# Antibody variants against Rv3098A

Rv3098A (RVBD_3098A) is a putative toxin of *Mycobacterium tuberculosis*. The site considered here is formed mainly by strands and loops, and mixes charged side chains with hydrophobic patches.

Target sequence: MVIRGAVYRVDFGDAKRGHEQRGRRYAVVISPGSMPWSVVTVVPTSTSAQPAVFRPELEVMGTKTRFLVDQIRTIGIVYVHGDPVDYLDRDQMAKVEHAVARYLGL

Starting antibody Fv: VH: QVQLVQSGAEVKKPGASVKVSCKASGYTFTSHLIHWVRQAPGQGLEWMGYIDPDDGKAKYNEKFKGKATMTSDTSASTAYMELSSLRSDDTAVYYCARFDLDIFGFAYWGQGTTVTVSS VL: DIVMTQSPSTLSASVGDRVTITCKASQSIGNELAWYQQKPGKAPKLLISDAFKRQSGVPSRFSGSGSGTEFTLTISSLQPDDFATYFCQQMYPGVFTFGQGTKLEIK

Predicted structure:
């Protein structure tokens, strides 16, 4: 079970298909968390990614990090590891949601 | 090189306040949070909170709300922590530190500021 | 909040000994754990991050292991410079907690 708005350590499997980084990978769950689904939709984070209007920078995990809306991804729930490492508050989550809606043309 | 240099030791009476400074160098000051950690004599480390120098937003450990106020001055690349209404159990060493997610740790610490509260 | 419990509180050992310090979390934290060394009058020094990743300049005799709720720091052959206090630290969720410390003393 995962929690919408929680930040988890994630494994994206084979990272050779794009500019995905090795090492610590964290993402926020943006799909409903109370459903018995085998997949989740997440927005990855990065402390080193280039800035963009669709990459909100927020105070999370004791750092300032960017939420890479342009790399939004659905993964199997088995690739979400452990318990949450942090949570987005209401205002932070709204910024991510707004960026997702704008990026996707909603 | 990242460096955090703190102000000198302070001796205060109960009821006074103290403001500890932490001057950062070797990186863009607004790019990282500055954390504060206290260590009472013979005790462990306690996380107190952080300041975001970019927008002045602070987050506090609930234990220190109302006791500590964290601020910064971007033009001086300096973070501050003020302790109010000092009591003898506020006697401690206070550290500033920077947490880096890429290494998952506090890699950079100030040298510490000893605050002694005695009558 | 997650409680971090270290054992033992004090450990007496001799140069050349192998020592193990344990840190227990009150709930699972994956491998998001760091170890610090602190000498009297000095700031803590980061030794191990991500439960097992030795920091640059840290001697290879220091190693970390564990995941979930139980973590260990091992010093394989104790040197005079290693007599210090050791702390574990975690961040979860968004709150930083240190263990109470383990003082490593010369026997």
């Amino acid at each position: 079970m995962v929690i919408r708005g929680a930040v988890y350590r994630v494994d994206f499997g084979d990272a050779k298909r794009g500019h995905e980084q090795r090492g610590r990978r964290y993402a926020v769950v943006i799909s409903p968390g109370s459903m018995p689904w085998s997949v989740v939709t997440v927005v990855p984070t990065s402390t080193s990614a280039q800035p963009a209007v669709f990459r909100p920078e927020l105070e999370v995990m004791g750092t300032k990090t960017r939420f890479l809306v342009d790399q939004i991804r659905t993964i199997g729930i088995v690739y979400v590891h452990g318990d949450p490492v942090d949570y987005l508050d209401r205002d932070q989550m709204a910024k991510v949601e707004h960026a997702v809606a704008r990026y996707l043309g909603l | 090189q990242v460096q955090l240099v703190q102000s000198g030791a302070e001796v205060k009476k109960p009821g006074a306040s103290v403001k500890v400074s932490c001057k950062a160098s070797g990186y863009t000051f607004t790019s990282h949070l500055i954390h504060w950690v206290r260590q009472a004599p013979g005790q462990g480390l306690e996380w107190m909170g952080y300041i975001d120098p970019d927008d002045g937003k602070a987050k506090y450990n609930e234990k220190f709300k109302g006791k500590a106020t964290m601020t910064s001055d971007t033009s001086a690349s300096t973070a501050y922590m003020e302790l109010s209404s000092l009591r003898s159990d506020d006697t401690a060493v206070y550290y500033c530190a920077r947490f880096d997610l890429d290494i998952f740790g506090f890699a950079y610490w100030g040298q510490g500021t000893t605050v002694t509260v005695s009558s | 909040d997650i409680v971090m419990t270290q054992s033992p509180s004090t450990l007496s050992a001799s140069v050349g000994d192998r020592v193990t310090i344990t840190c227990k979390a009150s709930q699972s934290i994956g491998n998001e754990l760091a170890w610090y060394q602190q000498k009297p009058g000095k700031a803590p020094k980061l030794l191990i991050s991500d439960a097992f990743k030795r920091q640059s300049g840290v001697p290879s005799r220091f190693s970390g292991s564990g995941s979930g709720t139980e973590f260990t720091l091992t010093i394989s052959s104790l040197q005079p410079d290693d007599f210090a206090t050791y702390f574990c630290q975690q961040m979860y969720p968004g709150v930083f907690t240190f263990g109470q410390g383990t003082k490593l003393e010369i026997k």

All structures and outcomes described here come from computation, not measurement. Residues are numbered sequentially along each chain, without an antibody numbering scheme. Each mutant is made from and compared with the current lead, initially the starting design.

## The heavy-chain acidic loop and light-chain CDR3

The first mutant combines heavy-chain D54E with light-chain Y92I. The aspartate forms a salt bridge with target K64 close to target E57, and the tyrosine rests against target D83 and P84. Predicted affinity is far lower. The complex cannot be modelled reliably, so contacts offer no explanation.

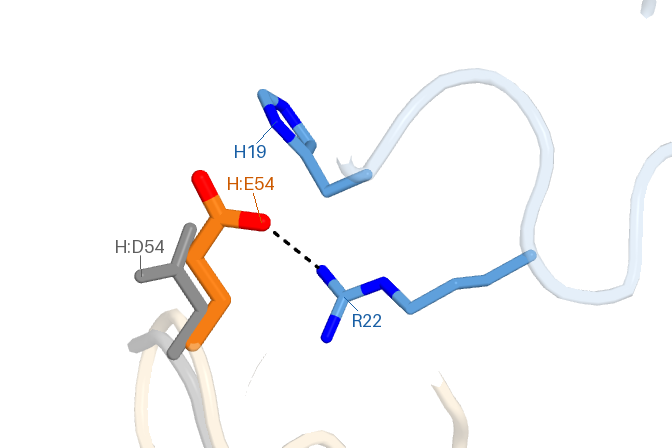
Heavy-chain D54E near target H19 and R22, with the old binder overlaid on the new pose (old side chain gray, new orange, target residues blue). The close-ups each come from a single predicted structure, whose polar contacts are dashed; a bond that most other predictions lack is treated as absent in the text.

Heavy-chain S31Y is next tried with light-chain Y92R/P93W. The serine grazes target K64, the tyrosine meets target D83 and P84, and the proline lies against target Y87. The combination is predicted to be severely damaging, and no dependable pose emerges. The added bulk or charge may be hard to accommodate.

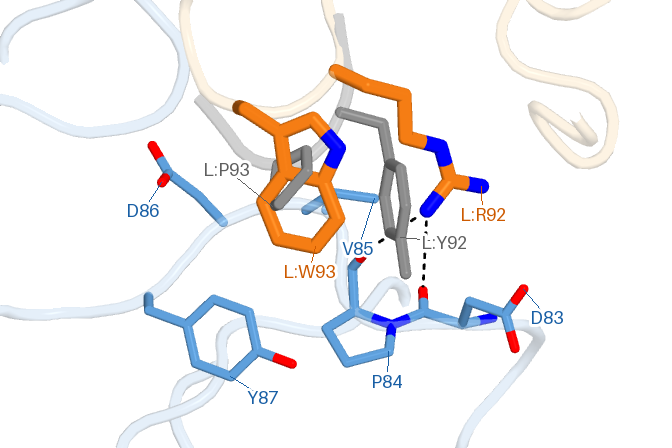
Light-chain Y92R/P93W beside target residues D83 to Y87.

Light-chain P93F alone replaces the proline that contacts target Y87. The modelled interaction gets much weaker, and the antibody's placement becomes uncertain. One possibility is that the larger ring fits poorly while bulky light-chain Y92 and F96 both remain in the loop.

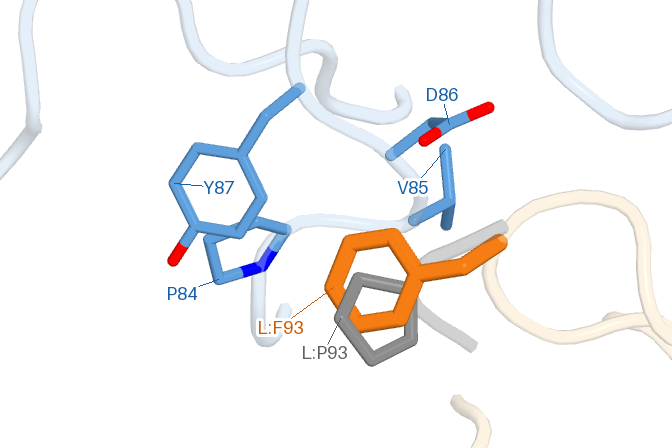
Light-chain P93F with target P84, V85, D86 and Y87.

Heavy-chain D52K/F104Y with light-chain N31E alters, respectively, a salt bridge to target K64, packing against target R24 and a hydrogen bond to target R9. This mutant is far inferior by the score and has no reliable pose. Repulsion between the new lysine and target K64 is plausible, although that substitution is not tested separately.

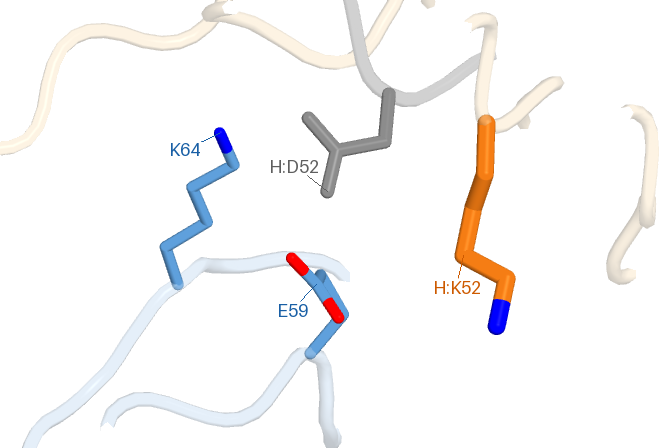
Heavy-chain D52K near target E59 and K64.

Light-chain Y92I/P93F changes both the tyrosine against target D83 and P84 and the proline against target Y87. The pair is predicted to be tolerated, with about the same affinity, and is not carried forward. Light-chain I92 contacts target V85, while light-chain F93 lies along target V85, D86 and Y87 and makes a backbone-to-backbone hydrogen bond with that valine. Comparison with P93F alone suggests that a smaller neighbour makes room for the ring.

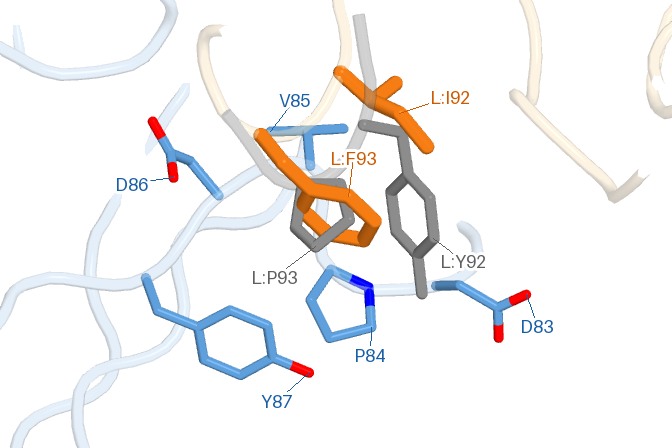
Light-chain Y92I/P93F alongside target residues D83 to Y87.

## Around target R9 and R24

Light-chain N31W replaces an asparagine that hydrogen-bonds to target R9. Predicted affinity is much lower, and the model settles on no trustworthy arrangement. The indole may simply be too large for this position.

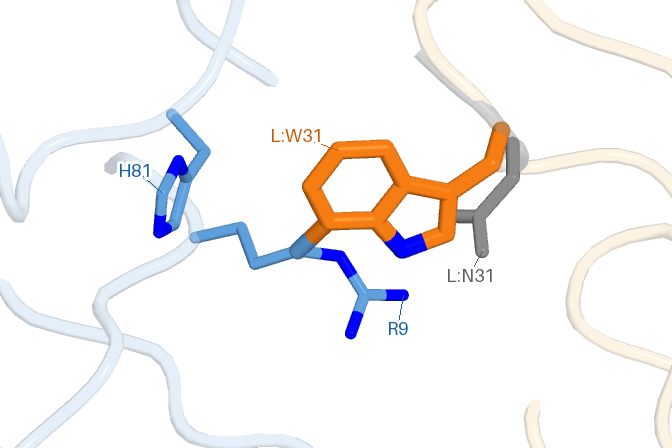
Light-chain N31W near target R9 and H81.

Heavy-chain F104N exchanges the ring lying against target R24 for a small amide. The substitution is predicted to be highly damaging. Without a secure pose the cause remains an inference, but asparagine cannot offer the broad, flat surface against which an arginine side chain often rests.

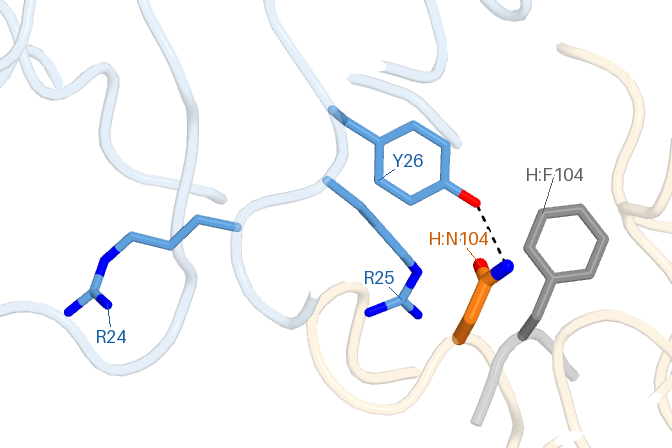
Heavy-chain F104N with target R24, R25 and Y26.

## The target strands bearing E59 and V85

Heavy-chain D55K is paired with light-chain G30N. The aspartate sits near the similarly charged target E59, and the glycine makes no lasting contact. The modelled interaction gets stronger, and this mutant becomes the current lead. Heavy-chain K55 forms a salt bridge with target E59 and a hydrogen bond to the backbone of target E57, though it also approaches the positive target K64 and K95. Light-chain N30 only brushes target H81 and G82. Relief of acidic repulsion is a likely contributor, but the two effects are not separated.

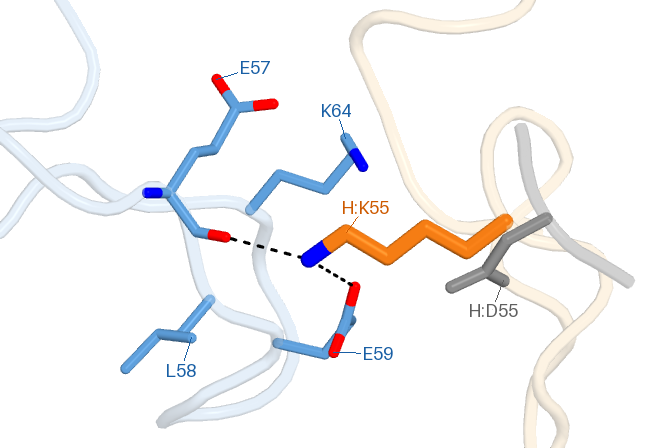
Heavy-chain D55K with target E57, L58, E59 and K64.

Light-chain N31S/P93F/F96S replaces the residues contacting target R9, Y87 and G62, respectively. Predicted affinity is higher, and all three substitutions are carried forward. Light-chain F93 again spans target V85 to Y87 with its backbone hydrogen bond, whereas light-chain S31 makes only glancing contact and S96 has no steady partner. Elsewhere, heavy-chain Y50 meets target G62, heavy-chain D102 packs against target T47, and the heavy-chain L101 backbone hydrogen-bonds to target T63. Shrinking light-chain residue 96 may let the loop accommodate the new ring, though the gain belongs to the combination.

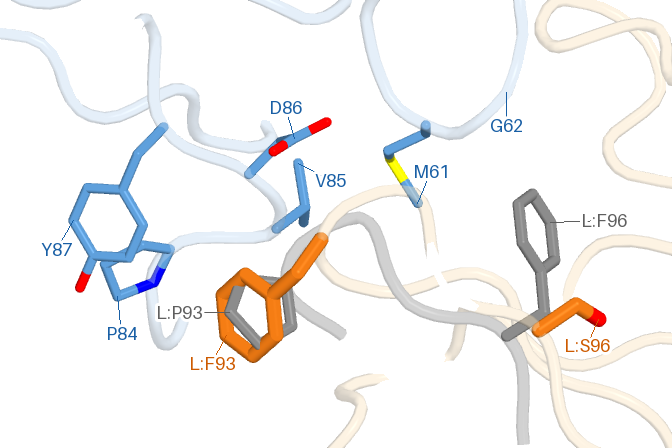
Light-chain P93F/F96S with target M61, G62 and P84 to Y87.

## Heavy-chain CDR3 and the light-chain loops

Heavy-chain D102Q lengthens and neutralises a side chain that touches and hydrogen-bonds to target T47. The mutant is slightly inferior by the score and is set aside. The glutamine instead makes backbone-mediated hydrogen bonds with target R24, and the bond from heavy-chain L101 to target T63 disappears. The new contacts seem to compensate for most of the loss.

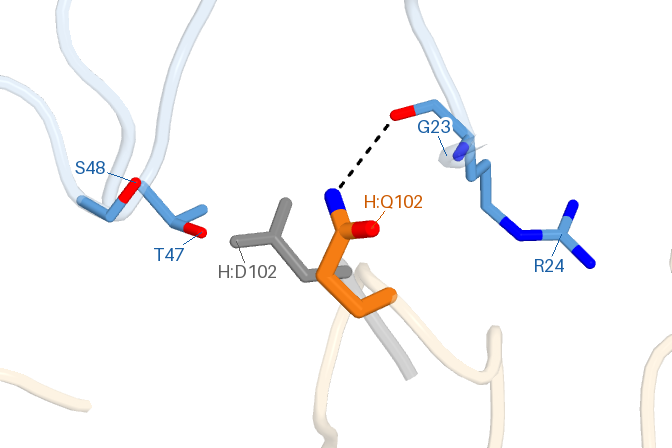
Heavy-chain D102Q among target G23, R24, T47 and S48.

In light-chain N30S/E32Y/Q55V, the original asparagine bonds to the backbone of target D83, the glutamate pairs with target R9 and hydrogen-bonds to target Y26, and the glutamine has no stable contact. The modelled interaction gets far weaker. Light-chain S30 still touches target D83, and light-chain V55 remains unengaged. Light-chain Y32 lies against target R9, P84 and V85 and bonds to the D83 backbone. These contacts may be a poor exchange for a carboxylate facing a basic patch.

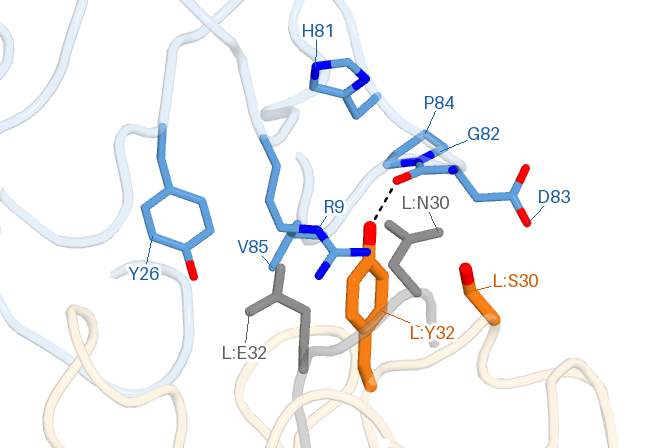
Light-chain N30S/E32Y with target R9, Y26 and H81 to V85.

Light-chain Y92M replaces a tyrosine that now contacts target M61 and V85. The substitution is predicted to be advantageous and joins the current lead. Methionine keeps the contact with target V85, light-chain E32 also reaches that valine, and light-chain S28 gains a hydrogen bond to target D83. A slim, flexible hydrophobic side chain probably lets the surrounding loops settle more favourably.

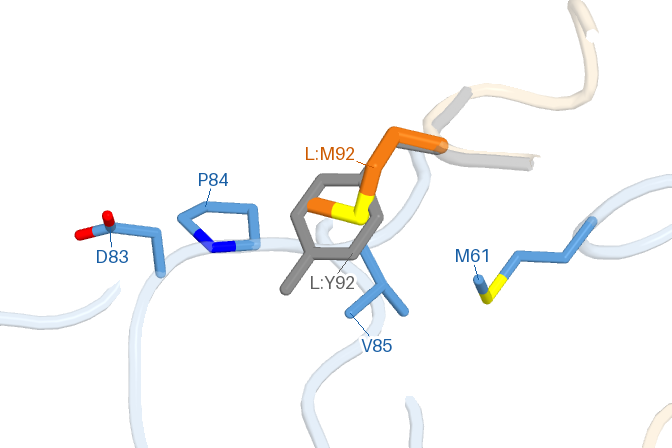
Light-chain Y92M with target M61, D83, P84 and V85.

Heavy-chain D54E is then combined with light-chain N30E/M92L. The aspartate pairs with target K64, the asparagine contacts target G82 and the D83 backbone, and the methionine touches target V85. Predicted affinity is lower. Each replacement retains those contacts, but light-chain E30 brings negative charge close to target D83, which loses its bond to light-chain S28. Heavy-chain F104 also parts from target R24 and M61. Repulsion may contribute, although the other substitutions could share responsibility.

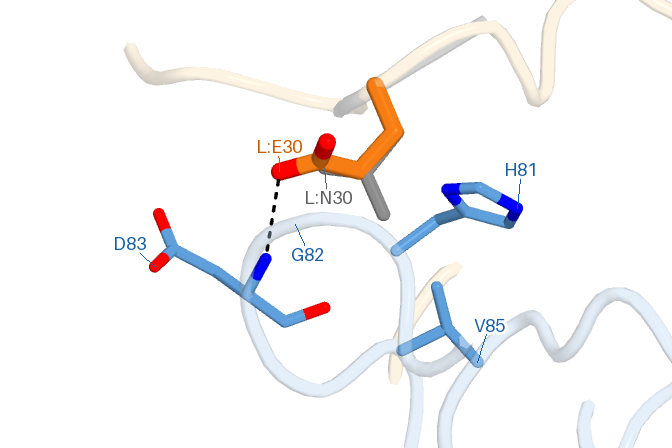
Light-chain N30E near target H81, G82, D83 and V85.

Heavy-chain H35S/L101I alters a histidine that hydrogen-bonds to the backbone of target G62 and a leucine nestled against target Y26, M61 and T63. The pair is predicted to be strongly damaging. Serine makes no consistent contact, and isoleucine keeps the packing partners but loses the backbone hydrogen bond to target T63. Shorter reach at one position and branching near the backbone at the other may together loosen the hold on this turn.

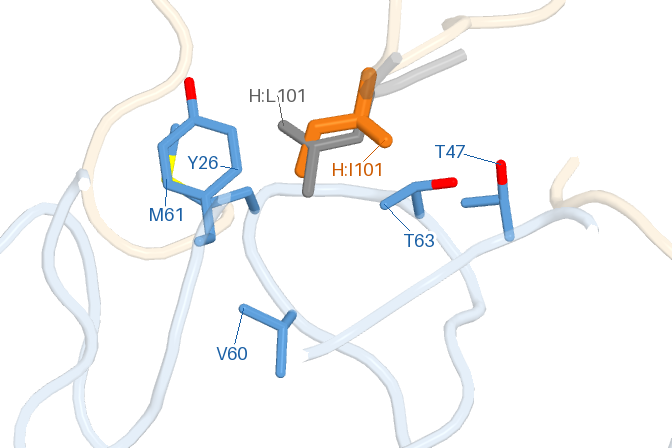
Heavy-chain L101I with target Y26, T47, V60, M61 and T63.

Heavy-chain D102L with light-chain E32Y replaces two acids: the aspartate bonded to target T47, and the glutamate that now bridges target R9 and R24 and bonds to target Y26. By the score, the mutant is far inferior. The leucine shifts to target Q21, R22 and R24, while the tyrosine retains only target V85. Both mutants containing light-chain E32Y thus fare very poorly, suggesting that the glutamate's polar network matters, although neither isolates it.

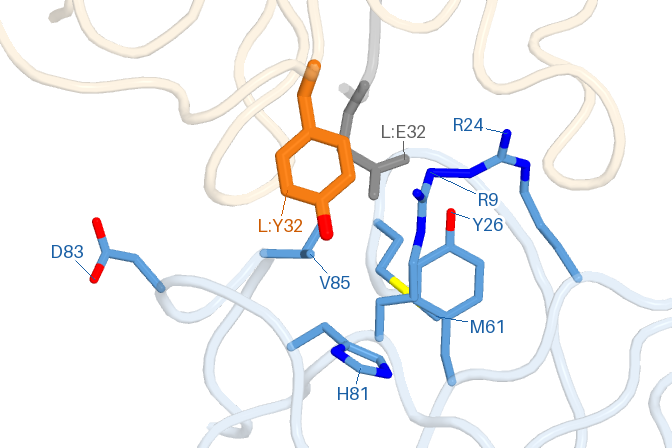
Light-chain E32Y with target residues including R9, R24, Y26 and V85.

Heavy-chain D102P and light-chain M92L change the residues contacting target T47 and V85, respectively. The modelled interaction gets weaker. Leucine still meets target V85, but proline only skims target T47, and hydrogen bonds from heavy-chain Y50 and L101 to target E59 and T63 are lost. Proline may constrain the loop unfavourably, or branched leucine may fit less well than methionine.

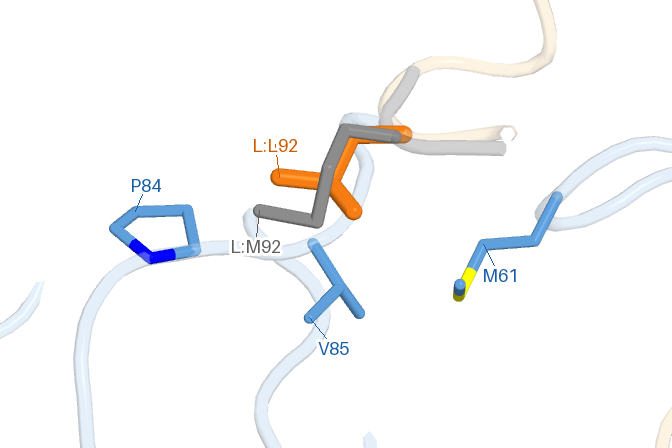
Light-chain M92L beside target M61, P84 and V85.

Light-chain S28H replaces the serine hydrogen-bonded to target D83. Predicted affinity is essentially unchanged, and the current lead is retained. The histidine scarcely reaches target D83, light-chain N30 gains packing there, and light-chain E32 loses its salt bridge to target R9. Neither lost interaction appears indispensable in this setting.

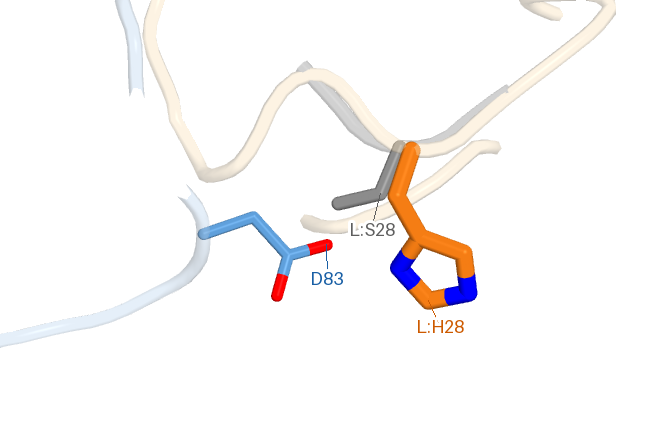
Light-chain S28H next to target D83.

## The interface as a whole

The best design carries heavy-chain D55K and light-chain G30N/N31S/Y92M/P93F/F96S. Its predicted affinity is far higher than that of the starting design, and its interface is modelled with confidence.

Final design: VH: QVQLVQSGAEVKKPGASVKVSCKASGYTFTSHLIHWVRQAPGQGLEWMGYIDPDKGKAKYNEKFKGKATMTSDTSASTAYMELSSLRSDDTAVYYCARFDLDIFGFAYWGQGTTVTVSS VL: DIVMTQSPSTLSASVGDRVTITCKASQSINSELAWYQQKPGKAPKLLISDAFKRQSGVPSRFSGSGSGTEFTLTISSLQPDDFATYFCQQMMFGVSTFGQGTKLEIK

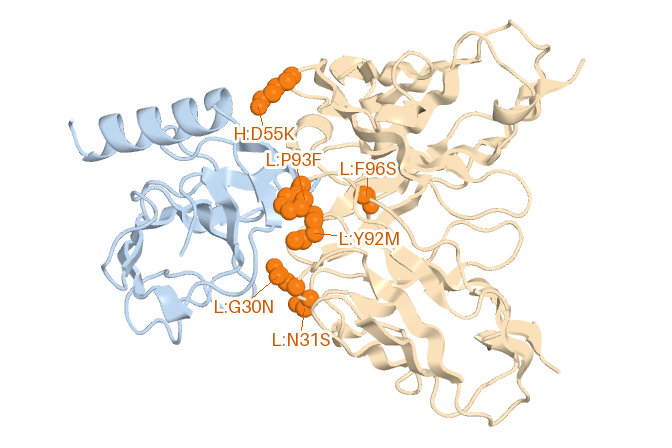
The final complex, with the target pale blue, the binder pale orange and side chains that differ from the start as orange spheres.

The predictions favour a binder that engages three regions. Target E59 to K64 is held by hydrophobic heavy-chain L33 and L101, hydrogen-bonding heavy-chain H35 and Y50, and acidic heavy-chain D52 and D54 facing the lysine. Lysine appears preferable to aspartate at heavy-chain 55, perhaps by removing repulsion, since its salt bridge to target E59 is absent from the final model. Nearby, aspartate at heavy-chain 102, bonded to target T47, is slightly preferred to glutamine.

Target R9, R24 and Y26 are best matched by acidic light-chain E32 and D50, an aromatic ring at heavy-chain 104 and a small polar residue at light-chain 31. Along target G82 to Y87, the favoured light-chain pattern is a neutral polar residue at 30, methionine at 92 and phenylalanine at 93, with reduced bulk at 92 or 96 accompanying that ring.

Single substitutions argue against tryptophan at light-chain 31, asparagine at heavy-chain 104 and light-chain F93 in an otherwise unchanged loop. Less directly, the combined mutants argue against removing light-chain E32, reversing the charge of heavy-chain D52, placing an acid beside target D83, or disturbing the hydrogen bonds to target G62 and T63.